# Nanobody variants against a SnoaL-like protein

Target, a SnoaL-like domain-containing protein from Hyphomicrobiales: MDLPDIVNMYFDADSCNDTDALSETFAPDAVVEDEGARHQGVVAILRWWVAAKKAASYVAEPLESTVDGDKALVRAKVSGRFPGSPVTLTYSFTIKDGRIARLEIQ

Starting nanobody: QWQLVESGGGLVQAGGSLRLSCTASGFDARIDIMGWYRQTAGNEREWVAFILRGGITYYADSVKGRFTISRDNAKNTVYLQMNSLKPEDTAVYYCAAWNLLLDINSWGQGTPVTVSS

Backbone model:
Amino acid sequence: MDLPDIVNMYFDADSCNDTDALSETFAPDAVVEDEGARHQGVVAILRWWVAAKKAASYVAEPLESTVDGDKALVRAKVSGRFPGSPVTLTYSFTIKDGRIARLEIQ
Amino acid sequence: QWQLVESGGGLVQAGGSLRLSCTASGFDARIDIMGWYRQTAGNEREWVAFILRGGITYYADSVKGRFTISRDNAKNTVYLQMNSLKPEDTAVYYCAAWNLLLDINSWGQGTPVTVSS
Repeated sequence: MDLPDIVNMYFDADSCNDTDALSETFAPDAVVEDEGARHQGVVAILRWWVAAKKAASYVAEPLESTVDGDKALVRAKVSGRFPGSPVTLTYSFTIKDGRIARLEIQ
Repeated sequence: QWQLVESGGGLVQAGGSLRLSCTASGFDARIDIMGWYRQTAGNEREWVAFILRGGITYYADSVKGRFTISRDNAKNTVYLQMNSLKPEDTAVYYCAAWNLLLDINSWGQGTPVTVSS
């Protein structure tokens, strides 16, 4: 699978539960949109991510990707402690200056 | 919750420097993020700088290149070195600390900074 380096770093940090590495993947003013909620800025993003890990103990496995300019779409199998697990979700990354400026999970 | 005590605020001329410090005590939990917010009258608090336990730092665009945040994990203390101060930096500066796993945070009472032209 041919992913931009920053997207690989995101999934590596996520799989290792590495908060510092995860924070480094985001631009300071980045936005995450997940489950109809918007999380702006690194502190809000880290709170969202830790809460999701705590609630669901999820593991996200990238299956396939499409890269077009500054955007990367990654389909990932997400398994964890939630109804309907496992589910395939689409991670839509917008990359700016080598950092994630926006992540949308659908 | 931690008790956060700020110090180092005051009155300074434009172009001058101040060093803020903040120590967290009274609660036995790891501090994942420490940082500074500031607030002017009639406005919401705005973030200034954050530092993670591992040393990763973030700065608001308005202070980047002029302010430096650091922390001493052994002392649960965060510092903000403020250089090249401008009148628009005038605000009450608040220290904040977070534990991410427990989803808890604490705020200091604030330390006033006034930058005169």

The site was largely helical. CDR2 of the binder met target Asp20, Ser23, Glu24, Pro28, Val42 and Val43, while CDR3 reached Val43, Leu46, Arg47, Val50 and Lys54. Numbering is sequential along each chain. All structures and outcomes came from computation, not experiment.

## Step 1: Met100 and Tyr103

CDR3 received methionine in place of Leu100 and tyrosine in place of Asp103. The leucine had rested against target Leu46, Arg47 and Val50, and the aspartate had formed a salt bridge with Arg47. The variant scored far below the start. It could not be placed reliably, perhaps partly because the charge pair was gone.

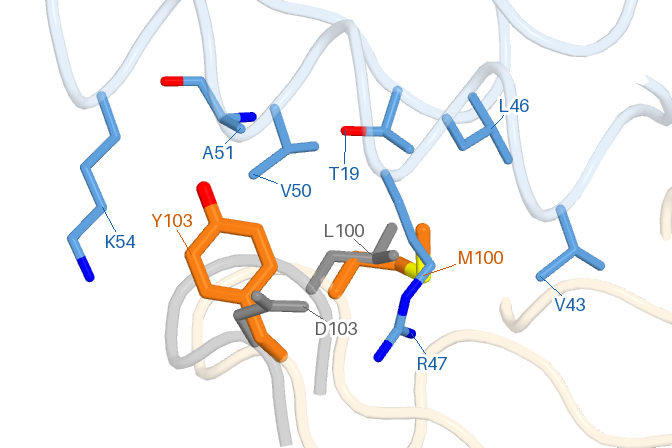
Met100 and Tyr103 near target Leu46, Arg47 and Val50, with old side chains gray, new ones orange and target residues blue. Each close-up shows one of several predicted models, with close polar atoms joined by dashes; a bond that most other predictions lack is treated as absent in the text.

## Step 2: Lys56 and Ser103

Lysine in place of Ile56 altered a CDR2 contact with target Asp20 and Glu24, and serine in place of Asp103 removed the partner of target Arg47. Predicted binding was much weaker. No dependable binding mode emerged, despite the acidic neighbors available to lysine.

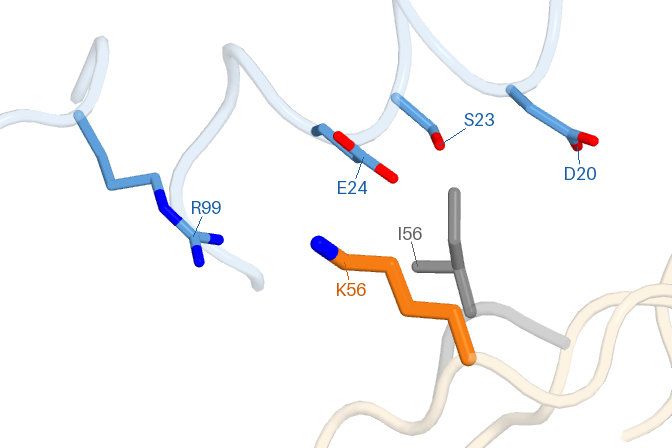
Lysine in place of Ile56, beside target Asp20 and Glu24.

## Step 3: Ala54

Alanine in place of Gly54 added a methyl group where CDR2 had grazed target Asp20. This was a predicted loss. The binder's position became uncertain, and the loop may have needed glycine's small size or backbone freedom.

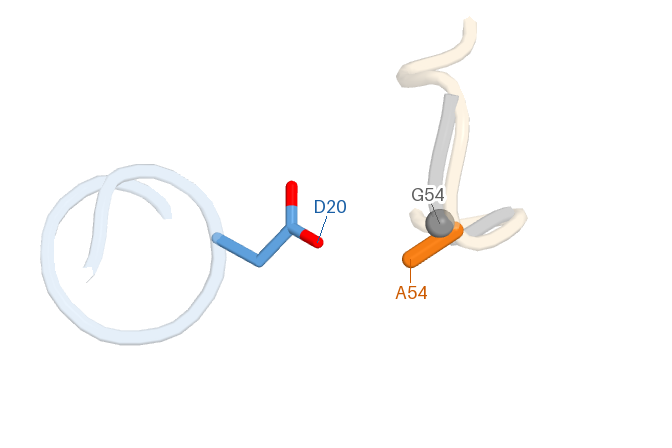
Alanine in place of Gly54, near target Asp20.

## Step 4: Val50 and Val56

CDR2 took valine in place of both Phe50, which had touched target Val43, and Ile56, which had touched Asp20 and Glu24. The modelled interface improved, and this variant replaced the start as the working design. Both valines kept those contacts. Binder Tyr58 gained a hydrogen bond to the backbone of target Glu24, and binder Leu101 settled against target Lys54. Smaller side chains may have allowed a closer fit, though neither mutation was tested alone.

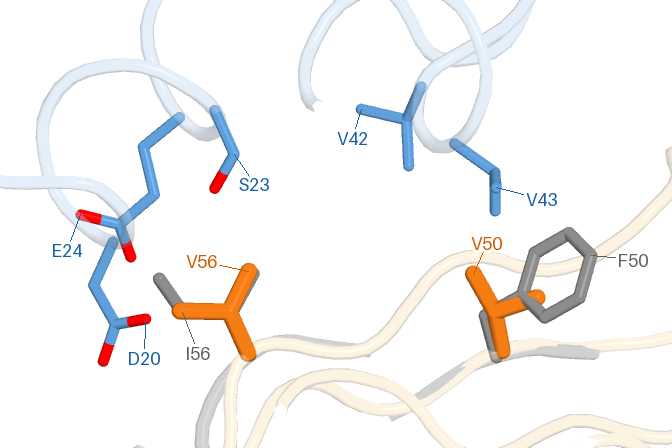
Binder Val50 and Val56 with target Asp20, Glu24 and Val43.

## Step 5: Phe58 and Gln100

This step put phenylalanine in place of Tyr58 and glutamine in place of Leu100. The CDR2 tyrosine had hydrogen-bonded to target Ser23 and the Glu24 backbone and touched Pro28 and Val42; the leucine had met Leu46, Arg47 and Val50. The pair scored above the working design and was carried forward.

The binder shifted. Phe58 lay against target Ser23, Val42 and Val43. Gln100 hydrogen-bonded to target Thr19 and the Asn17 backbone, contacted Trp49, Val50 and Lys53, and bonded backbone to backbone with Lys54. Binder Ile33 moved from target Val43 to Leu46 and Val50, framework Tyr37 gained a hydrogen bond to target Arg47, and binder Asp103 now paired with target Lys54. Glutamine's amide, which offers bonds that leucine cannot, plausibly anchored this arrangement.

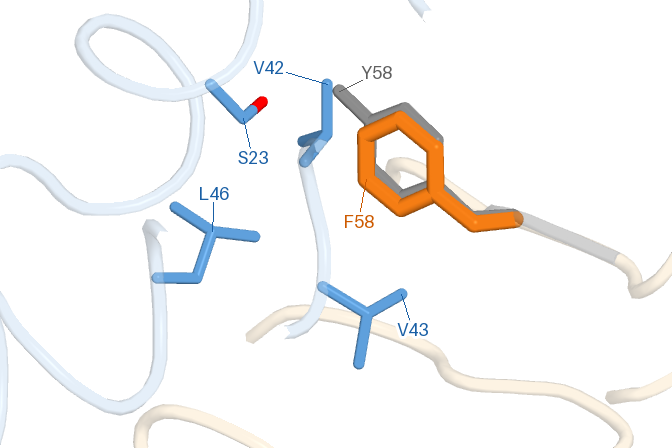
Phenylalanine in place of Tyr58 near target Ser23, Val42 and Val43, with the old binder laid onto the new pose.

## Step 6: Lys53 and His58

CDR2 received lysine in place of Arg53, which had skimmed target Asp20, and histidine in place of Phe58, which had covered Ser23, Val42 and Val43. A large predicted loss followed. Lys53 stayed peripheral, while His58 hydrogen-bonded to Ser23 but lost Val43. The salt bridge to target Lys54 also disappeared. A polar ring probably suited the valine patch poorly, although Lys53 may have contributed.

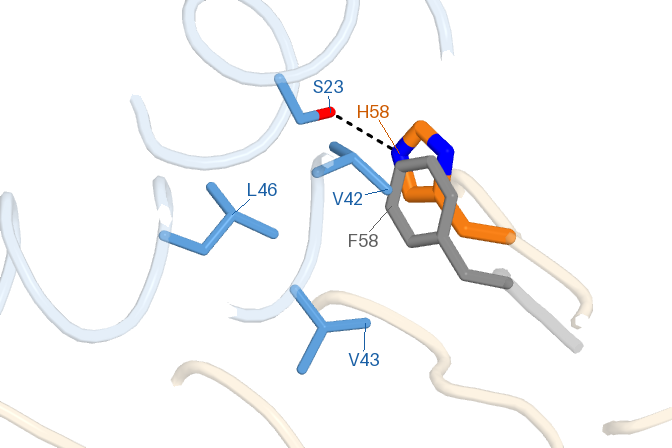
Histidine in place of Phe58, with target Ser23, Val42 and Val43.

## Step 7: Arg98

Arginine in place of Trp98 changed a CDR3 residue that had leaned on target Arg47. The modelled interface deteriorated sharply. No reliable complex emerged, likely because a broad aromatic surface gave way to a positive charge beside another arginine.

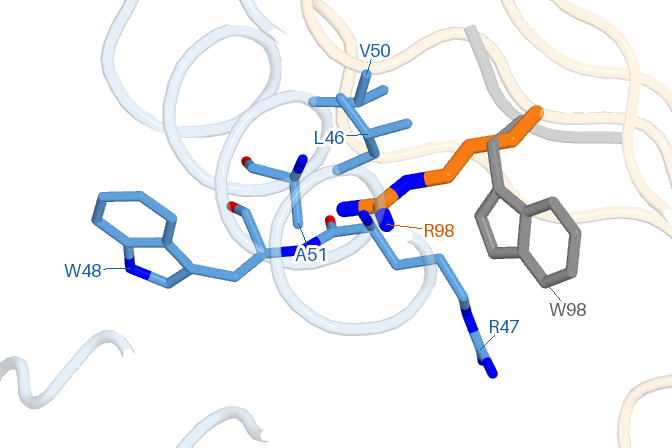
Arginine in place of Trp98 near target Arg47, overlaid on the earlier pose.

## Step 8: Val33 and Ser105

Valine in place of Ile33 shortened the CDR1 contact with target Leu46 and Val50, and serine in place of Asn105 changed a marginal CDR3 contact with Lys54. The variant scored far below the working design. Its placement was unresolved; reduced hydrophobic reach was one possible cause.

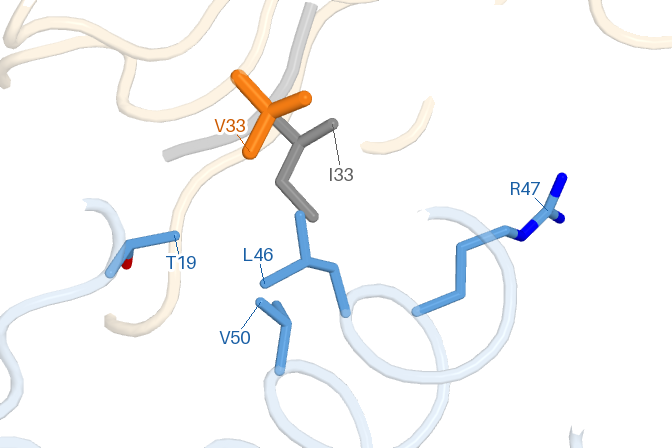
Valine in place of Ile33, near target Leu46 and Val50.

## Step 9: Ser32 and Asn103

The mutations were serine in place of Asp32, a CDR1 residue lightly touching target Thr19 and Val50, and asparagine in place of Asp103, the partner of target Lys54. Predicted binding was far weaker, with no settled orientation. A neutral amide cannot preserve a salt bridge, which may explain part of the loss.

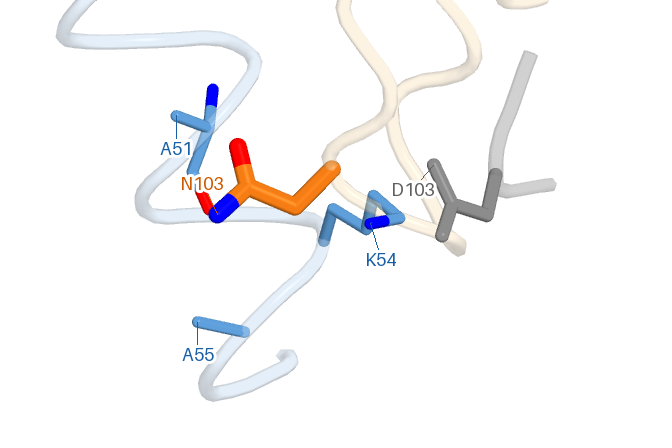
Asparagine in place of Asp103 near target Lys54, overlaid on the earlier pose.

## Step 10: Trp54 and Tyr99

Tryptophan in place of Gly54 came with tyrosine in place of Asn99. The glycine backbone had hydrogen-bonded to target Asp20, and the CDR3 asparagine had brushed Val50 and Lys54. The predicted loss was large. The binder could not be positioned with confidence, consistent with the suggestion from step 3 that position 54 needed glycine.

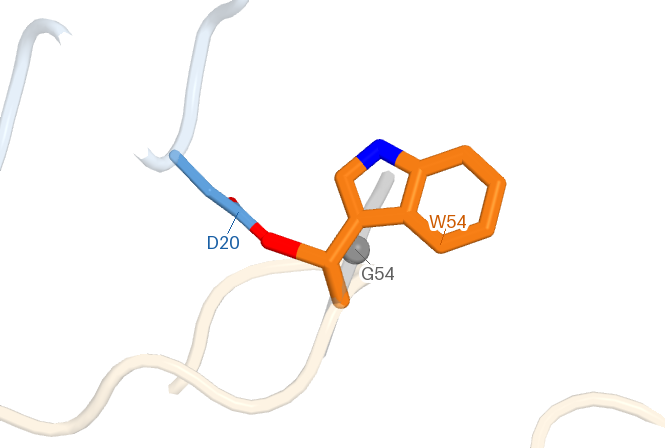
Tryptophan in place of Gly54, beside target Asp20.

## Step 11: Tyr54 and Glu100

Tyrosine in place of Gly54 and glutamate in place of Gln100 altered residues bonded to target Asp20 and to Asn17, Thr19 and Lys54, respectively. The result scored far below the working design and lacked a trustworthy pose. Bulk at position 54 could have been responsible, as could glutamate's inability to donate a side-chain hydrogen bond.

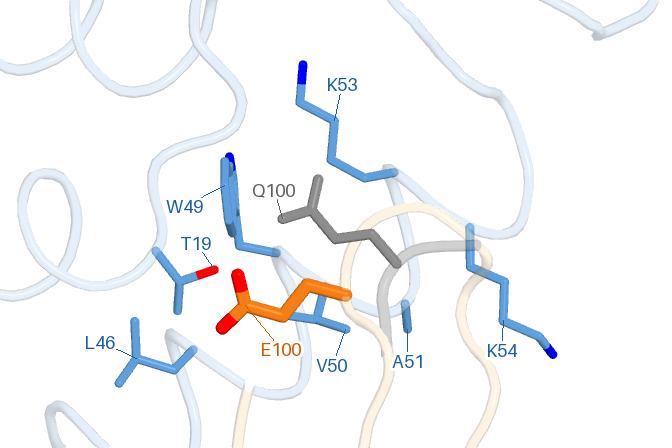
Glutamate in place of Gln100 near target Thr19, Trp49 and Lys53, overlaid on the earlier pose.

## Step 12: Met33

CDR1 took methionine in place of Ile33, which had contacted target Leu46 and Val50. Predicted binding was stronger, and the mutation joined the working design. Met33 lay against target Leu46 and Arg47, and binder Phe58 also reached Leu46. The longer, unbranched side chain probably followed the helix surface more easily.

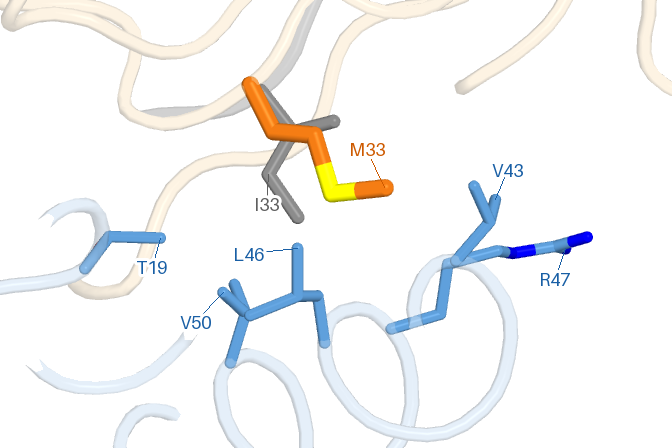
Methionine in place of Ile33, with target Leu46, Arg47 and Val50.

## Step 13: Ile33 and Asn52

Isoleucine in place of Met33, the neighbor of target Leu46 and Arg47, accompanied asparagine in place of Leu52, a CDR2 contact with Thr19, Asp20 and Leu46. The modelled interface deteriorated greatly, leaving no clear binding mode. Only Asn52 separated this variant from the step 5 design, which suggested that leucine's nonpolar packing mattered.

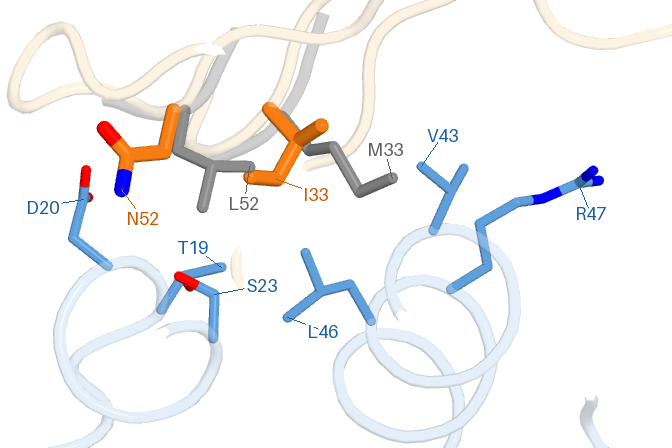
Binder Asn52 and Ile33 near target Thr19, Asp20 and Leu46, overlaid on the earlier pose.

## Step 14: Leu100

Leucine in place of Gln100 removed the amide bonded to target Asn17 and Thr19. This mutation alone gave a large predicted loss. The binder shifted, and leucine returned to target Leu46, Arg47 and Val50. Binder Met33 lost Leu46 and Arg47, and binder Tyr37 lost its hydrogen bond. Glutamine thus appeared to set the orientation on which other contacts depended.

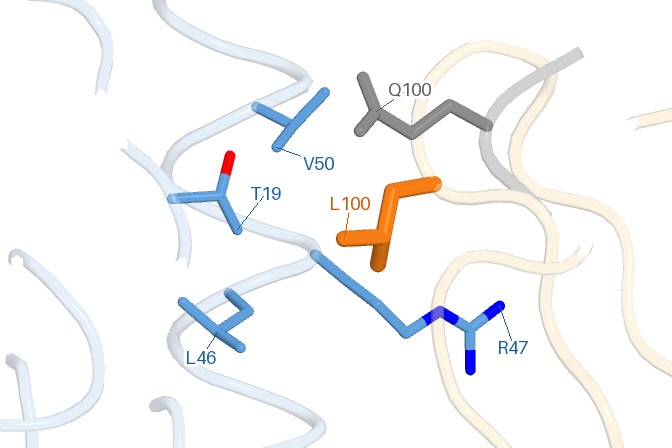
Leucine in place of Gln100 near target Thr19, Leu46, Arg47 and Val50, with the old binder laid onto the new pose.

## Step 15: Tyr32 and Thr52

The binder received tyrosine in place of Asp32, which had grazed target Thr19, and threonine in place of Leu52, which had met Thr19, Asp20 and Leu46. It scored far below the working design. The pose was indeterminate, possibly because threonine was too short and polar to substitute for leucine.

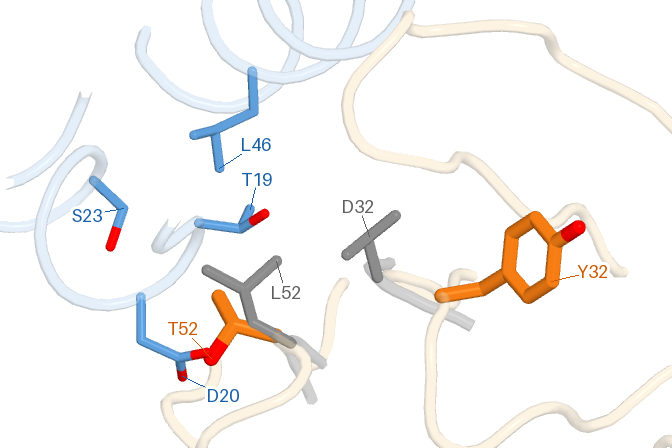
Binder Thr52 and Tyr32 near target Thr19, Asp20 and Leu46, overlaid on the earlier pose.

## Step 16: Thr56 and Leu100

Threonine in place of Val56, a contact of target Asp20, was combined with leucine in place of Gln100, the partner of target Asn17 and Thr19. Predicted binding was much weaker. Thr56 added hydrogen bonds to target Asp20 and Glu24, but the binder shifted and lost the same Met33 and Tyr37 contacts as in step 14. The new bonds apparently could not compensate for losing glutamine.

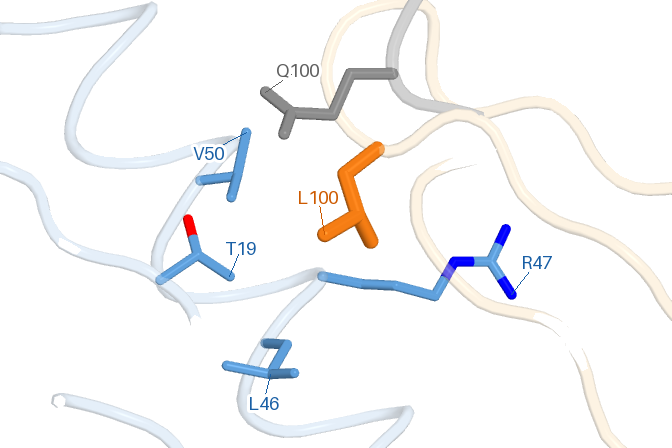
Binder Leu100 with target Leu46, Arg47 and Val50, the old binder superimposed on the new pose.

## Step 17: His32 and Lys52

Histidine in place of Asp32 and lysine in place of Leu52 changed the light contact with target Thr19 and the packing against Thr19, Asp20 and Leu46. The predicted loss was large, and no credible pose remained. Placing a charge beside Leu46 may have cost more than any attraction to Asp20 returned.

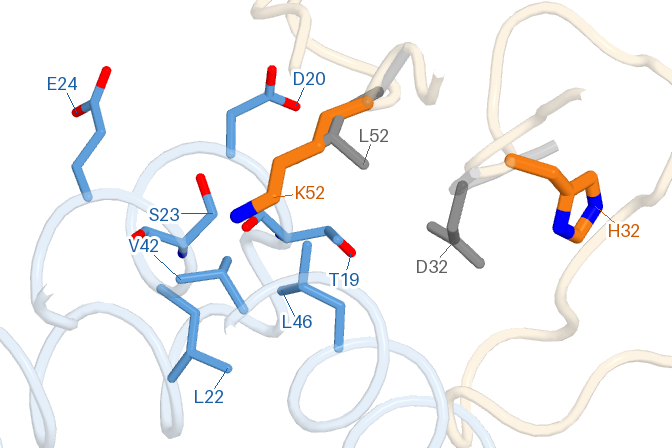
Binder Lys52 and His32 near target Thr19, Asp20 and Leu46, overlaid on the earlier pose.

## The best design and what the predictions favor

The step 12 design, carrying Met33, Val50, Val56, Phe58 and Gln100, ranked highest. It scored far above the start, and its predicted interface was moderately confident.

Its sequence: QWQLVESGGGLVQAGGSLRLSCTASGFDARIDMMGWYRQTAGNEREWVAVILRGGVTFYADSVKGRFTISRDNAKNTVYLQMNSLKPEDTAVYYCAAWNQLLDINSWGQGTPVTVSS

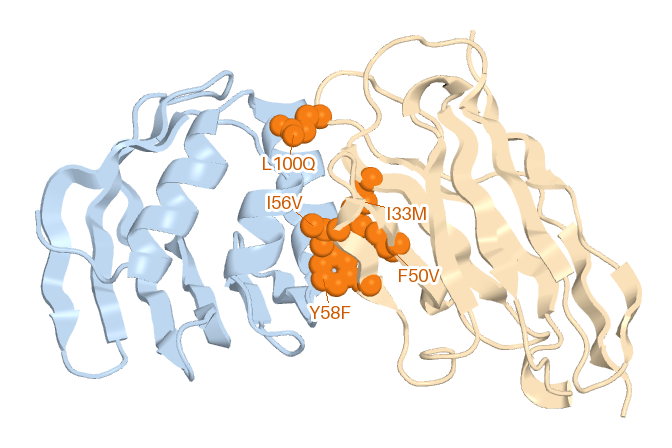
The final complex, with the target pale blue, the binder pale orange and side chains that differ from the start as orange spheres.

The predictions most clearly favor glutamine at binder position 100, bonding to target Asn17 and Thr19. They also favor nonpolar side chains over target Val42, Val43 and Leu46: flexible Met33, compact Val50, Leu52 and aromatic Phe58, supported by framework Trp47. Around that patch, target Asp20 takes backbone hydrogen bonds from binder Gly54, Gly55 and Val56, target Arg47 meets the aromatic binder residues Tyr37 and Trp98, and target Lys54 pairs with the binder's acidic Asp103.

Isolated changes argue against Leu100, Arg98, Asn52 and even a small side chain at position 54. Less certainly, since these mutations came in pairs, the predictions disfavor other polar residues at 52, histidine at 58, a shorter side chain at 33 and loss of the negative charge at 103.